# Reviewing a nanobody against nitrogen regulatory protein P-II

The target is nitrogen regulatory protein P-II from Spirochaetales, possibly a single domain of it. Its site is largely helical, with one stretch contributing alanine, leucine and glutamine side chains and another mixing nonpolar residues with lysines before running into a loop.

Target sequence: MKRMEIILNQSIEEDFSEACRLQSVGAHFTKIPSVQGNGFSGPKKGDGVWPQLNACFVIYCSDAECKKIAAIVNLLRKTYPKEGIACFVAPEDFNAV

Starting nanobody (VHH): EVQLVESGGGVVQPGGSLRLSCAASGSSIRDYIVAWYRQAPGKQRELVALILIDGDTESADSVKGRFTISRVNAKDTVYLQMNSLRPEDTALYYCYMFGIGPGRVLEYWGQGTLVTVSS

Co-folded model of the target and the binder:
């Protein structure tokens, strides 16, 4: 079992979600919409100065699913090279219920 | 316009081998996840094997150890090497490409190449 956190601009969250759906991955996710952040591409605060916001996806998946989701993130990074897309993966030694 | 053309299908005896090719035009395959799907008569289309942009591969359990997917980005071509063929591998085999363009996801399908495994 892997835990992934993907943080990306709200403007591309639909691309991510649709890509996951078409690849039959990431069905068990939590999305935290409209999050603020300060990343490599600058602040996203949803205000008049920094109008954009991020979304955060938390996904629990298999190792095979994790590879596919990471590949989707890499495709997004190639298409949106100026966006700071974060993808974090936690190890599989989680055994809490 | 992106187009996928499969070739290499045919009739083969059980235990035989075939190599399928998928030639892409209108775009470079290096930016796509590429896969082979198959559909037997009366069945749903199923994933056979896929290859990621970094070269990592996945195969369905039913073909694991027998089929190998590969890509040659310089030729915009993906291959499926099929060994130890069984009658249940009889199907129409489709090439599939998946990518992400600005503001949309991109899916492309070939028209299919028929593989028949029979005595």
């Amino acid at each position: 079992m892997k835990r992934m956190e993907i943080i990306l601009n709200q403007s591309i969250e639909e691309d991510f979600s649709e890509a996951c759906r078409l690849q039959s991955v990431g069905a068990h996710f939590t999305k935290i919409p409209s999050v603020q952040g300060n990343g490599f591409s600058g602040p996203k605060k949803g205000d008049g100065v920094w109008p954009q916001l991020n979304a955060c996806f938390v996904i629990y998946c298999s190792d095979a699913e994790c590879k596919k989701i990471a590949a989707i993130v890499n495709l997004l990074r190639k298409t949106y090279p100026k966006e700071g897309i974060a993808c974090f993966v936690a190890p599989e030694d989680f055994n809490a219920v | 316009e992106v187009q996928l053309v499969e070739s290499g299908g045919g009739v083969v005896q059980p235990g035989g081998s075939l190599r399928l090719s998928c030639a892409a035009s209108g775009s470079s395959i290096r930016d796509y996840i590429v896969a082979w799907y198959r559909q037997a008569p009366g069945k749903q289309r199923e994933l056979v094997a896929l290859i990621l942009i970094d070269g990592d591969t996945e195969s369905a359990d039913s073909v694991k150890g027998r089929f190998t997917i590969s890509r040659v980005n310089a030729k915009d071509t993906v291959y499926l090497q099929m060994n130890s063929l069984r009658p249940e591998d009889t199907a129409l085999y489709y090439c599939y490409m998946f990518g992400i363009g600005p503001g949309r996801v991109l899916e492309y399908w070939g028209q299919g190449t028929l593989v028949t495994v029979s005595s």

Residues are numbered sequentially along each chain, not by an antibody scheme. All structures are computed, and every effect on binding is a judgment from the modelled interface, not a measurement.

Initially, the binder's CDR3 lies across target Ala19, Leu22, Leu75 and Leu76 and makes hydrogen bonds to Gln23, Thr79 and Tyr80. CDR1 and CDR2 meet target Ala71, Leu75 and Lys78. Each mutant is built on the running best and compared with it, and all substitutions are in the binder.

## Around target Leu75 and Lys78

The first mutant is I53F/R104K. Binder Ile53 in CDR2 rests on target Leu75 and Lys78, while Arg104 in CDR3 only grazes Asp15. The pair is predicted to be harmless but no help, and is not kept. Phe53 adds target Asn74 to its neighbors, and Lys104 remains marginal. Neither substitution is tested alone, so opposing effects could be hidden.

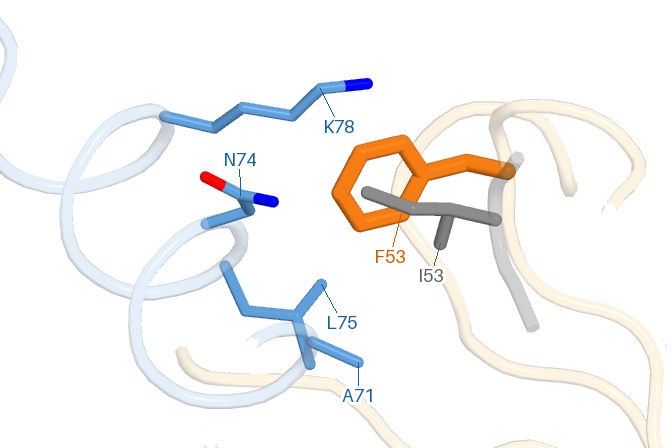
I53F beside target Ala71, Asn74, Leu75 and Lys78, with the old side chain gray, the new one orange and target residues blue. Throughout, dashed lines are the polar contacts of just the one model drawn; the discussion ignores those that don't recur across predictions.

R30D reverses the charge of a CDR1 arginine that brushes target Lys78. The modelled interaction is essentially unchanged, so Arg30 stays. Asp30 finds no lasting contact and is probably too peripheral to benefit from the lysine's positive charge.

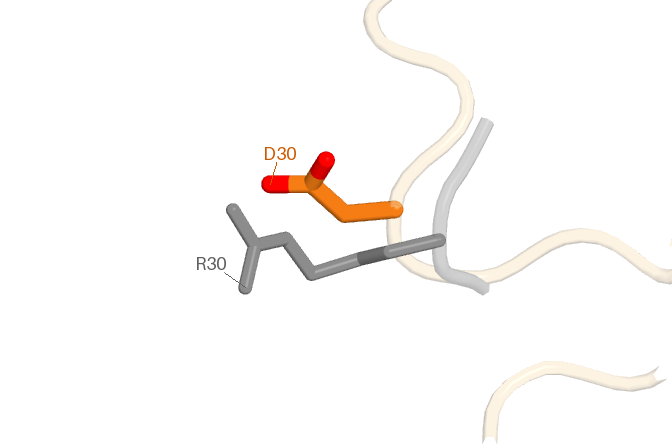
R30D, with no target residue near enough to be drawn.

F98L replaces a CDR3 ring that sits against target Ala19, Leu22, Gln23 and Leu75. This mutant is expected to be a weaker binder and is dropped. It has no reliable modelled pose, but a plausible reading is that leucine cannot span both helical stretches as the ring does.

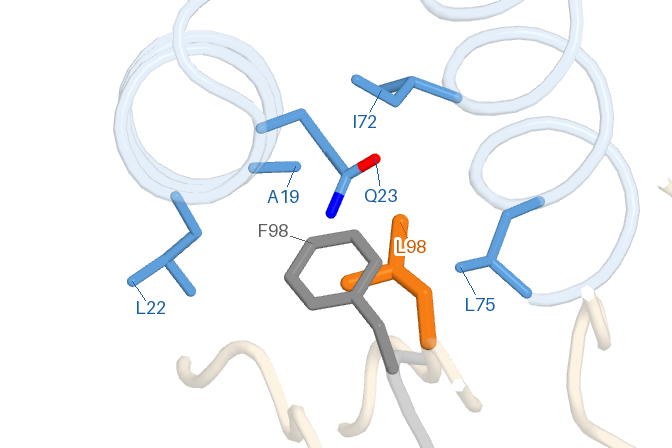
F98L among target Ala19, Leu22, Gln23, Ile72 and Leu75.

## CDR2 near target Lys67 and Ala71

L52Y puts an aromatic ring where binder Leu52 touches target Ala71. The modelled interaction gets stronger, and this mutant becomes the running best. Tyr52 keeps Ala71 and reaches Lys67, which also gains a salt bridge from binder Asp56. The ring likely offers a broad surface for the lysine's hydrocarbon stem while leaving its charged tip free to pair.

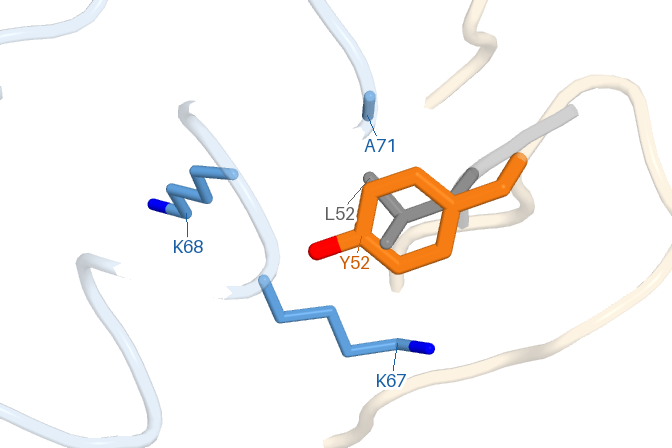
L52Y with target Lys67, Lys68 and Ala71.

D56E lengthens the CDR2 acid that lies against target Lys67 and pairs with it. Predicted binding holds level, and Asp56 is retained. Glu56 makes the same contacts, suggesting that the flexible lysine accommodates either length.

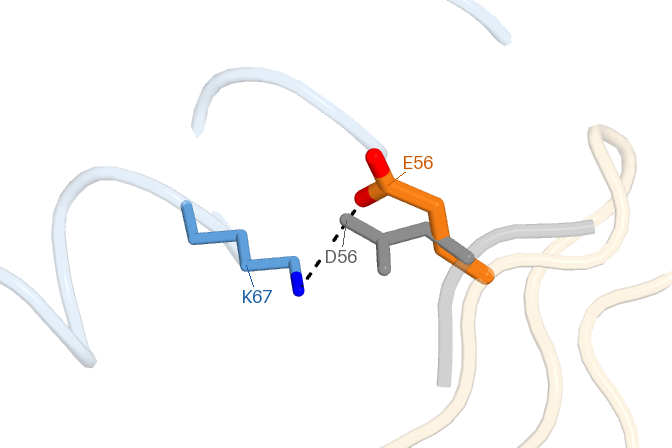
D56E beside target Lys67.

## CDR3 over the nonpolar patch

G99Y adds a large side chain at a CDR3 glycine that only skims target Leu75. It is predicted to weaken binding greatly and is discarded. No dependable pose emerges. The loop may lack room for a ring here, or may need a backbone conformation that favors glycine.

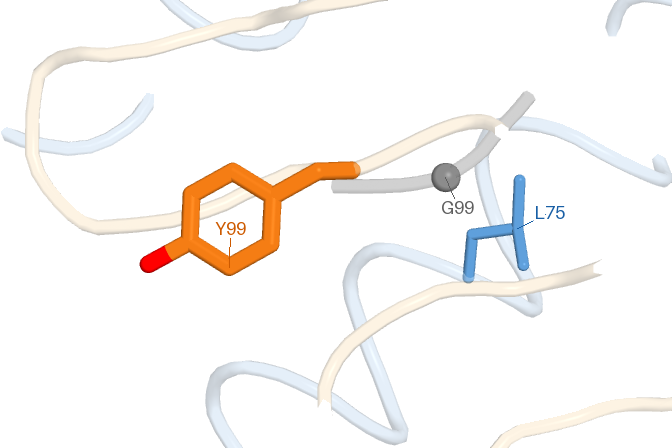
G99Y near target Leu75.

F98I/G101R changes both the ring lying on target Ala19, Leu22, Gln23 and Leu75 and a glycine loosely adjacent to Asp15, Thr79 and Tyr80. The mutant underperforms badly in silico and is set aside. Its placement is uncertain, and the cost cannot be divided between the substitutions, although losing the ring fits the F98L result.

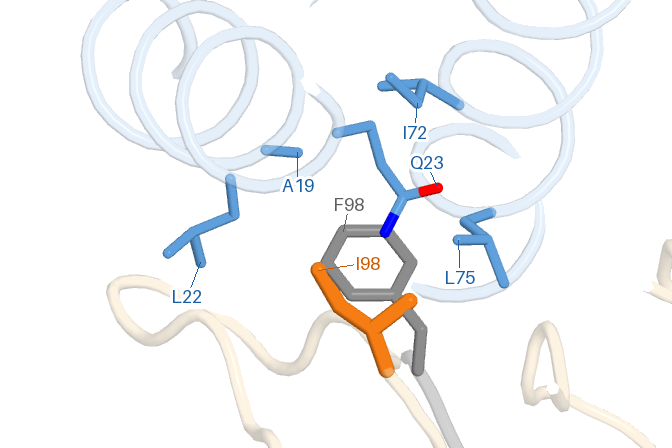
F98I among target Ala19, Leu22, Gln23, Ile72 and Leu75.

I100P alters a CDR3 residue whose side chain contacts target Ala19, Leu75 and Leu76 and whose backbone hydrogen-bonds to Thr79. The substitution is predicted to be very harmful, so Ile100 stays. The complex cannot be modelled with confidence. Proline has less reach, restricts the backbone and lacks an amide hydrogen, any of which could unseat the loop.

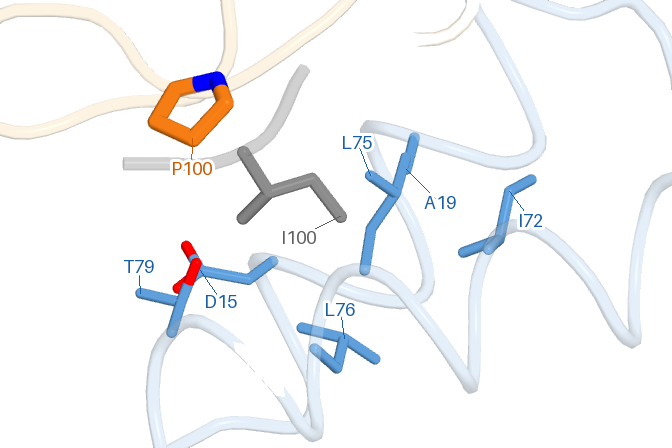
I100P laid onto the earlier design's pose, with target Asp15, Ala19, Ile72, Leu75, Leu76 and Thr79.

## CDR2 along the target helix

I53Q introduces a polar amide where binder Ile53 leans on target Leu75 and Lys78. This mutant outperforms the running best in silico and replaces it. Gln53 still covers Leu75 and now hydrogen-bonds to the backbone of target Ala71. Binder Tyr52 gains contact with Lys68 and binder Asp54 pairs with Lys67, while binder Asp31 loses its salt bridge to Lys78. Since phenylalanine brought no gain in the earlier paired mutant, a polar tip seems more useful here than extra nonpolar bulk.

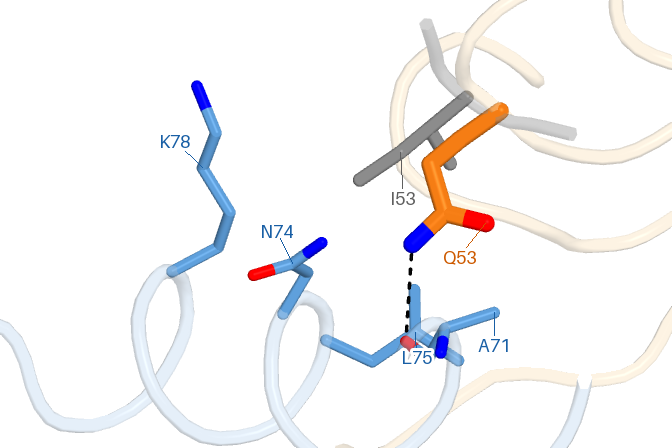
I53Q with target Ala71, Asn74, Leu75 and Lys78.

## CDR3 from target Leu22 to Tyr80

E107Y exchanges a CDR3 glutamate resting against target Leu22 for tyrosine. The modelled interaction gets much weaker, and the substitution is dropped. No trustworthy pose results. A ring beside a leucine looks reasonable, so the earlier contact does not explain the loss.

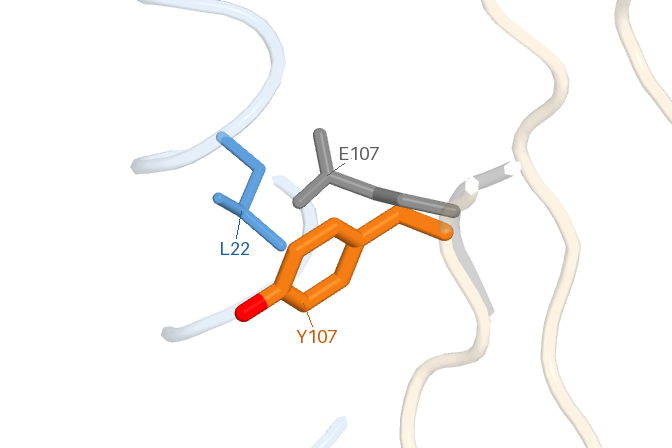
E107Y next to target Leu22.

G103S adds a small side chain to the CDR3 glycine whose backbone hydrogen-bonds to target Tyr80. It is predicted to weaken binding and is not kept. Ser103 preserves that bond, so the contacts give no explanation, though the turn may prefer glycine's flexibility.

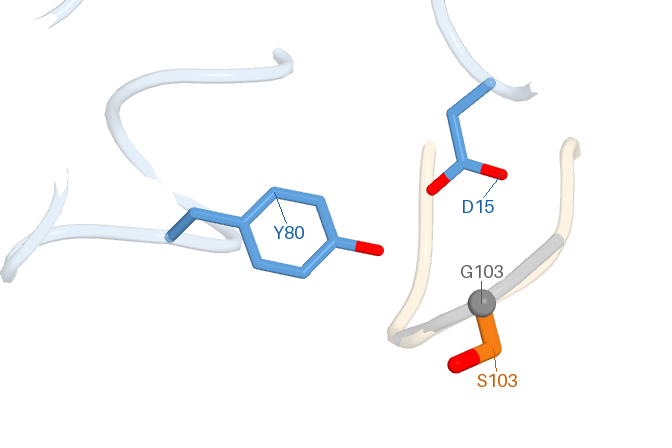
G103S with target Asp15 and Tyr80.

Y96F/F98M removes the hydroxyl from binder Tyr96, which hydrogen-bonds to target Gln23, and replaces the Phe98 ring that covers Ala19, Leu22, Gln23 and Leu75. The result is expected to be a far weaker binder and is abandoned. It has no convincing pose. Both the lost hydrogen bond and the lost ring could contribute.

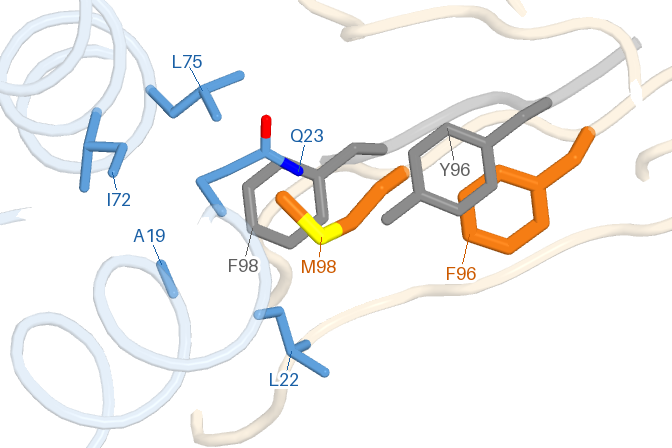
Y96F/F98M with target Ala19, Leu22, Gln23, Ile72 and Leu75.

F98L returns, now alongside Tyr52 and Gln53, again replacing the ring on target Ala19, Leu22, Gln23 and Leu75. Here it is predicted to be very harmful, and Phe98 stays. Leu98 holds Gln23 and Leu75 but no longer reaches Ala19 or Leu22. Binder Ile33, Glu58 and Val105 pick up target Ala71, Lys67 and Asp15, respectively. Meanwhile binder Asp31 leaves Lys78, Tyr52 leaves Lys68, and Gln53 loses its bond to Ala71. These shifts suggest that the ring helps position the whole nanobody.

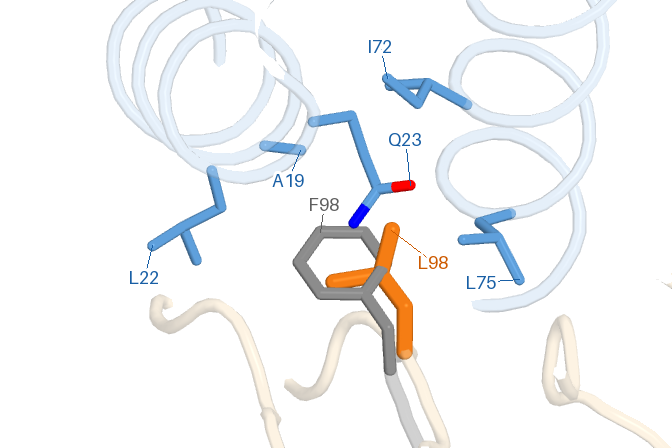
F98L surrounded by target Ala19, Leu22, Gln23, Ile72 and Leu75.

R104G strips the side chain from the CDR3 arginine that grazes target Asp15. The mutant performs about equally in silico, so the running best stands. Gly104 stays marginal, and binder Gly103 loses its hydrogen bond to target Tyr80. Neither that bond nor the arginine appears essential.

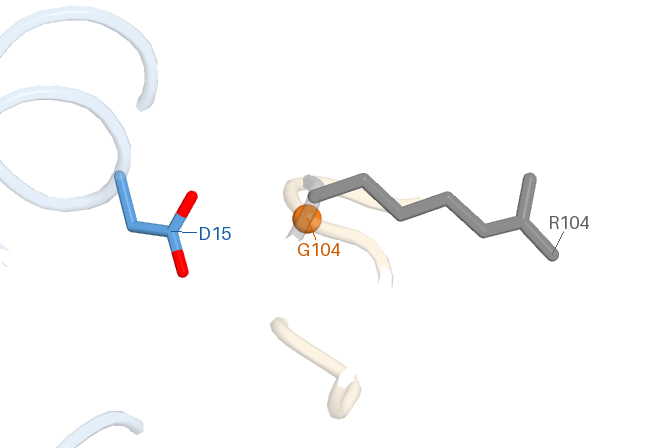
R104G near target Asp15.

I100V trims a single carbon from the residue that contacts target Ala19, Leu75 and Leu76 and bonds to Thr79. The modelled interaction becomes far weaker, and Ile100 is retained. Val100 keeps Leu75 and the backbone bond but loses Ala19 and Leu76, while binder Asp31 goes from resting on Lys78 to forming a salt bridge with it. Taken with the proline result, this suggests that the side chain must be long enough to fill the nonpolar patch.

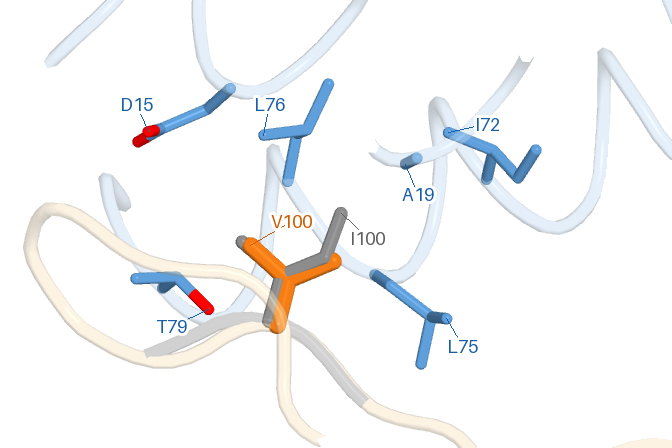
I100V with target Asp15, Ala19, Ile72, Leu75, Leu76 and Thr79.

## The flanks at target Lys68 and Leu22

L50D/V105I changes a CDR2 leucine that just reaches target Lys68 and a CDR3 valine lying on Glu18, Ala19 and Leu22. The pair is predicted to strengthen binding and becomes the running best. Asp50 forms a salt bridge with Lys68, and Ile105 sits on Ala19 and Leu22. Binder Asp31 trades its packing on Lys78 for a salt bridge, Ile33 reaches Ala71, and Gln53 adds a hydrogen bond to Asn74. Binder Asp54 loses its pairing with Lys67, and Glu107 leaves Leu22. Charge complementarity and a fuller nonpolar fit are both plausible reasons, and neither substitution can be credited alone.

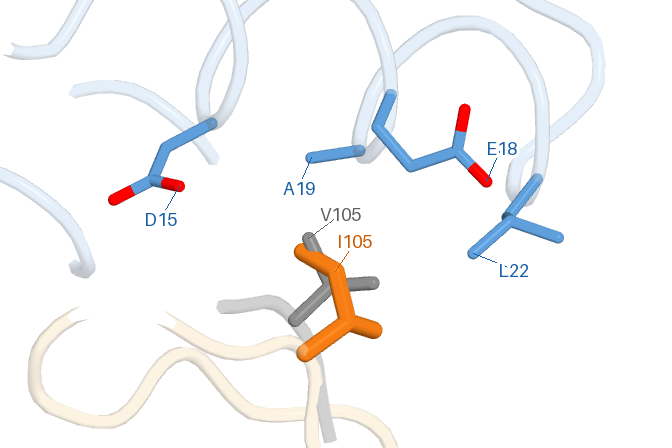
V105I with target Asp15, Glu18, Ala19 and Leu22.

## The whole interface

The best design overall carries L50D/L52Y/I53Q/V105I. It is expected to be a much stronger binder than the start, and its interface is modelled with confidence.

Final sequence: EVQLVESGGGVVQPGGSLRLSCAASGSSIRDYIVAWYRQAPGKQRELVADIYQDGDTESADSVKGRFTISRVNAKDTVYLQMNSLRPEDTALYYCYMFGIGPGRILEYWGQGTLVTVSS

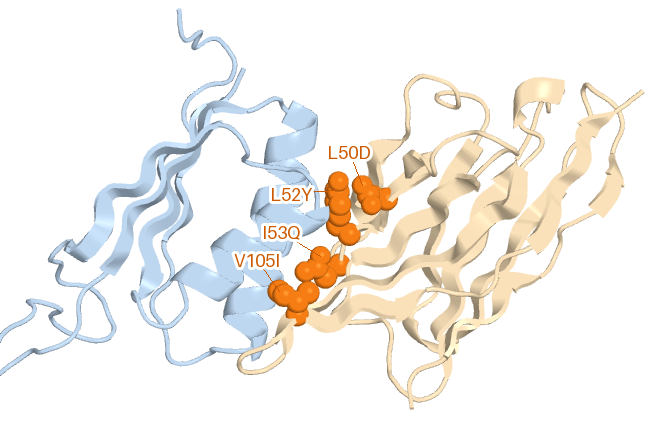
The final complex, with the target pale blue, the binder pale orange and side chains that differ from the start shown as orange spheres.

The predictions favor a closely fitted CDR3 on the patch formed by target Ala19, Leu22, Leu75 and Leu76. That means a ring at binder Phe98 and the full reach of Ile100, with its backbone bonded to target Thr79. Binder Tyr96, the partner of target Gln23, and the nonpolar Ile105 are worth keeping, though neither is tested in isolation.

Along the lysine-bearing helix, the predictions favor an aromatic residue at binder position 52 and a hydrogen-bonding glutamine at 53. Acids complement the target's charges in the final model: binder Asp50 meets Lys68, Asp56 and Glu58 meet Lys67, and Asp31 meets Lys78. Binder positions 30 and 104 appear tolerant, and 56 accepts either acid.

The predictions argue against giving up the ring at binder position 98, putting valine or proline at 100, adding side chains to Gly99 or Gly103, and placing tyrosine at 107.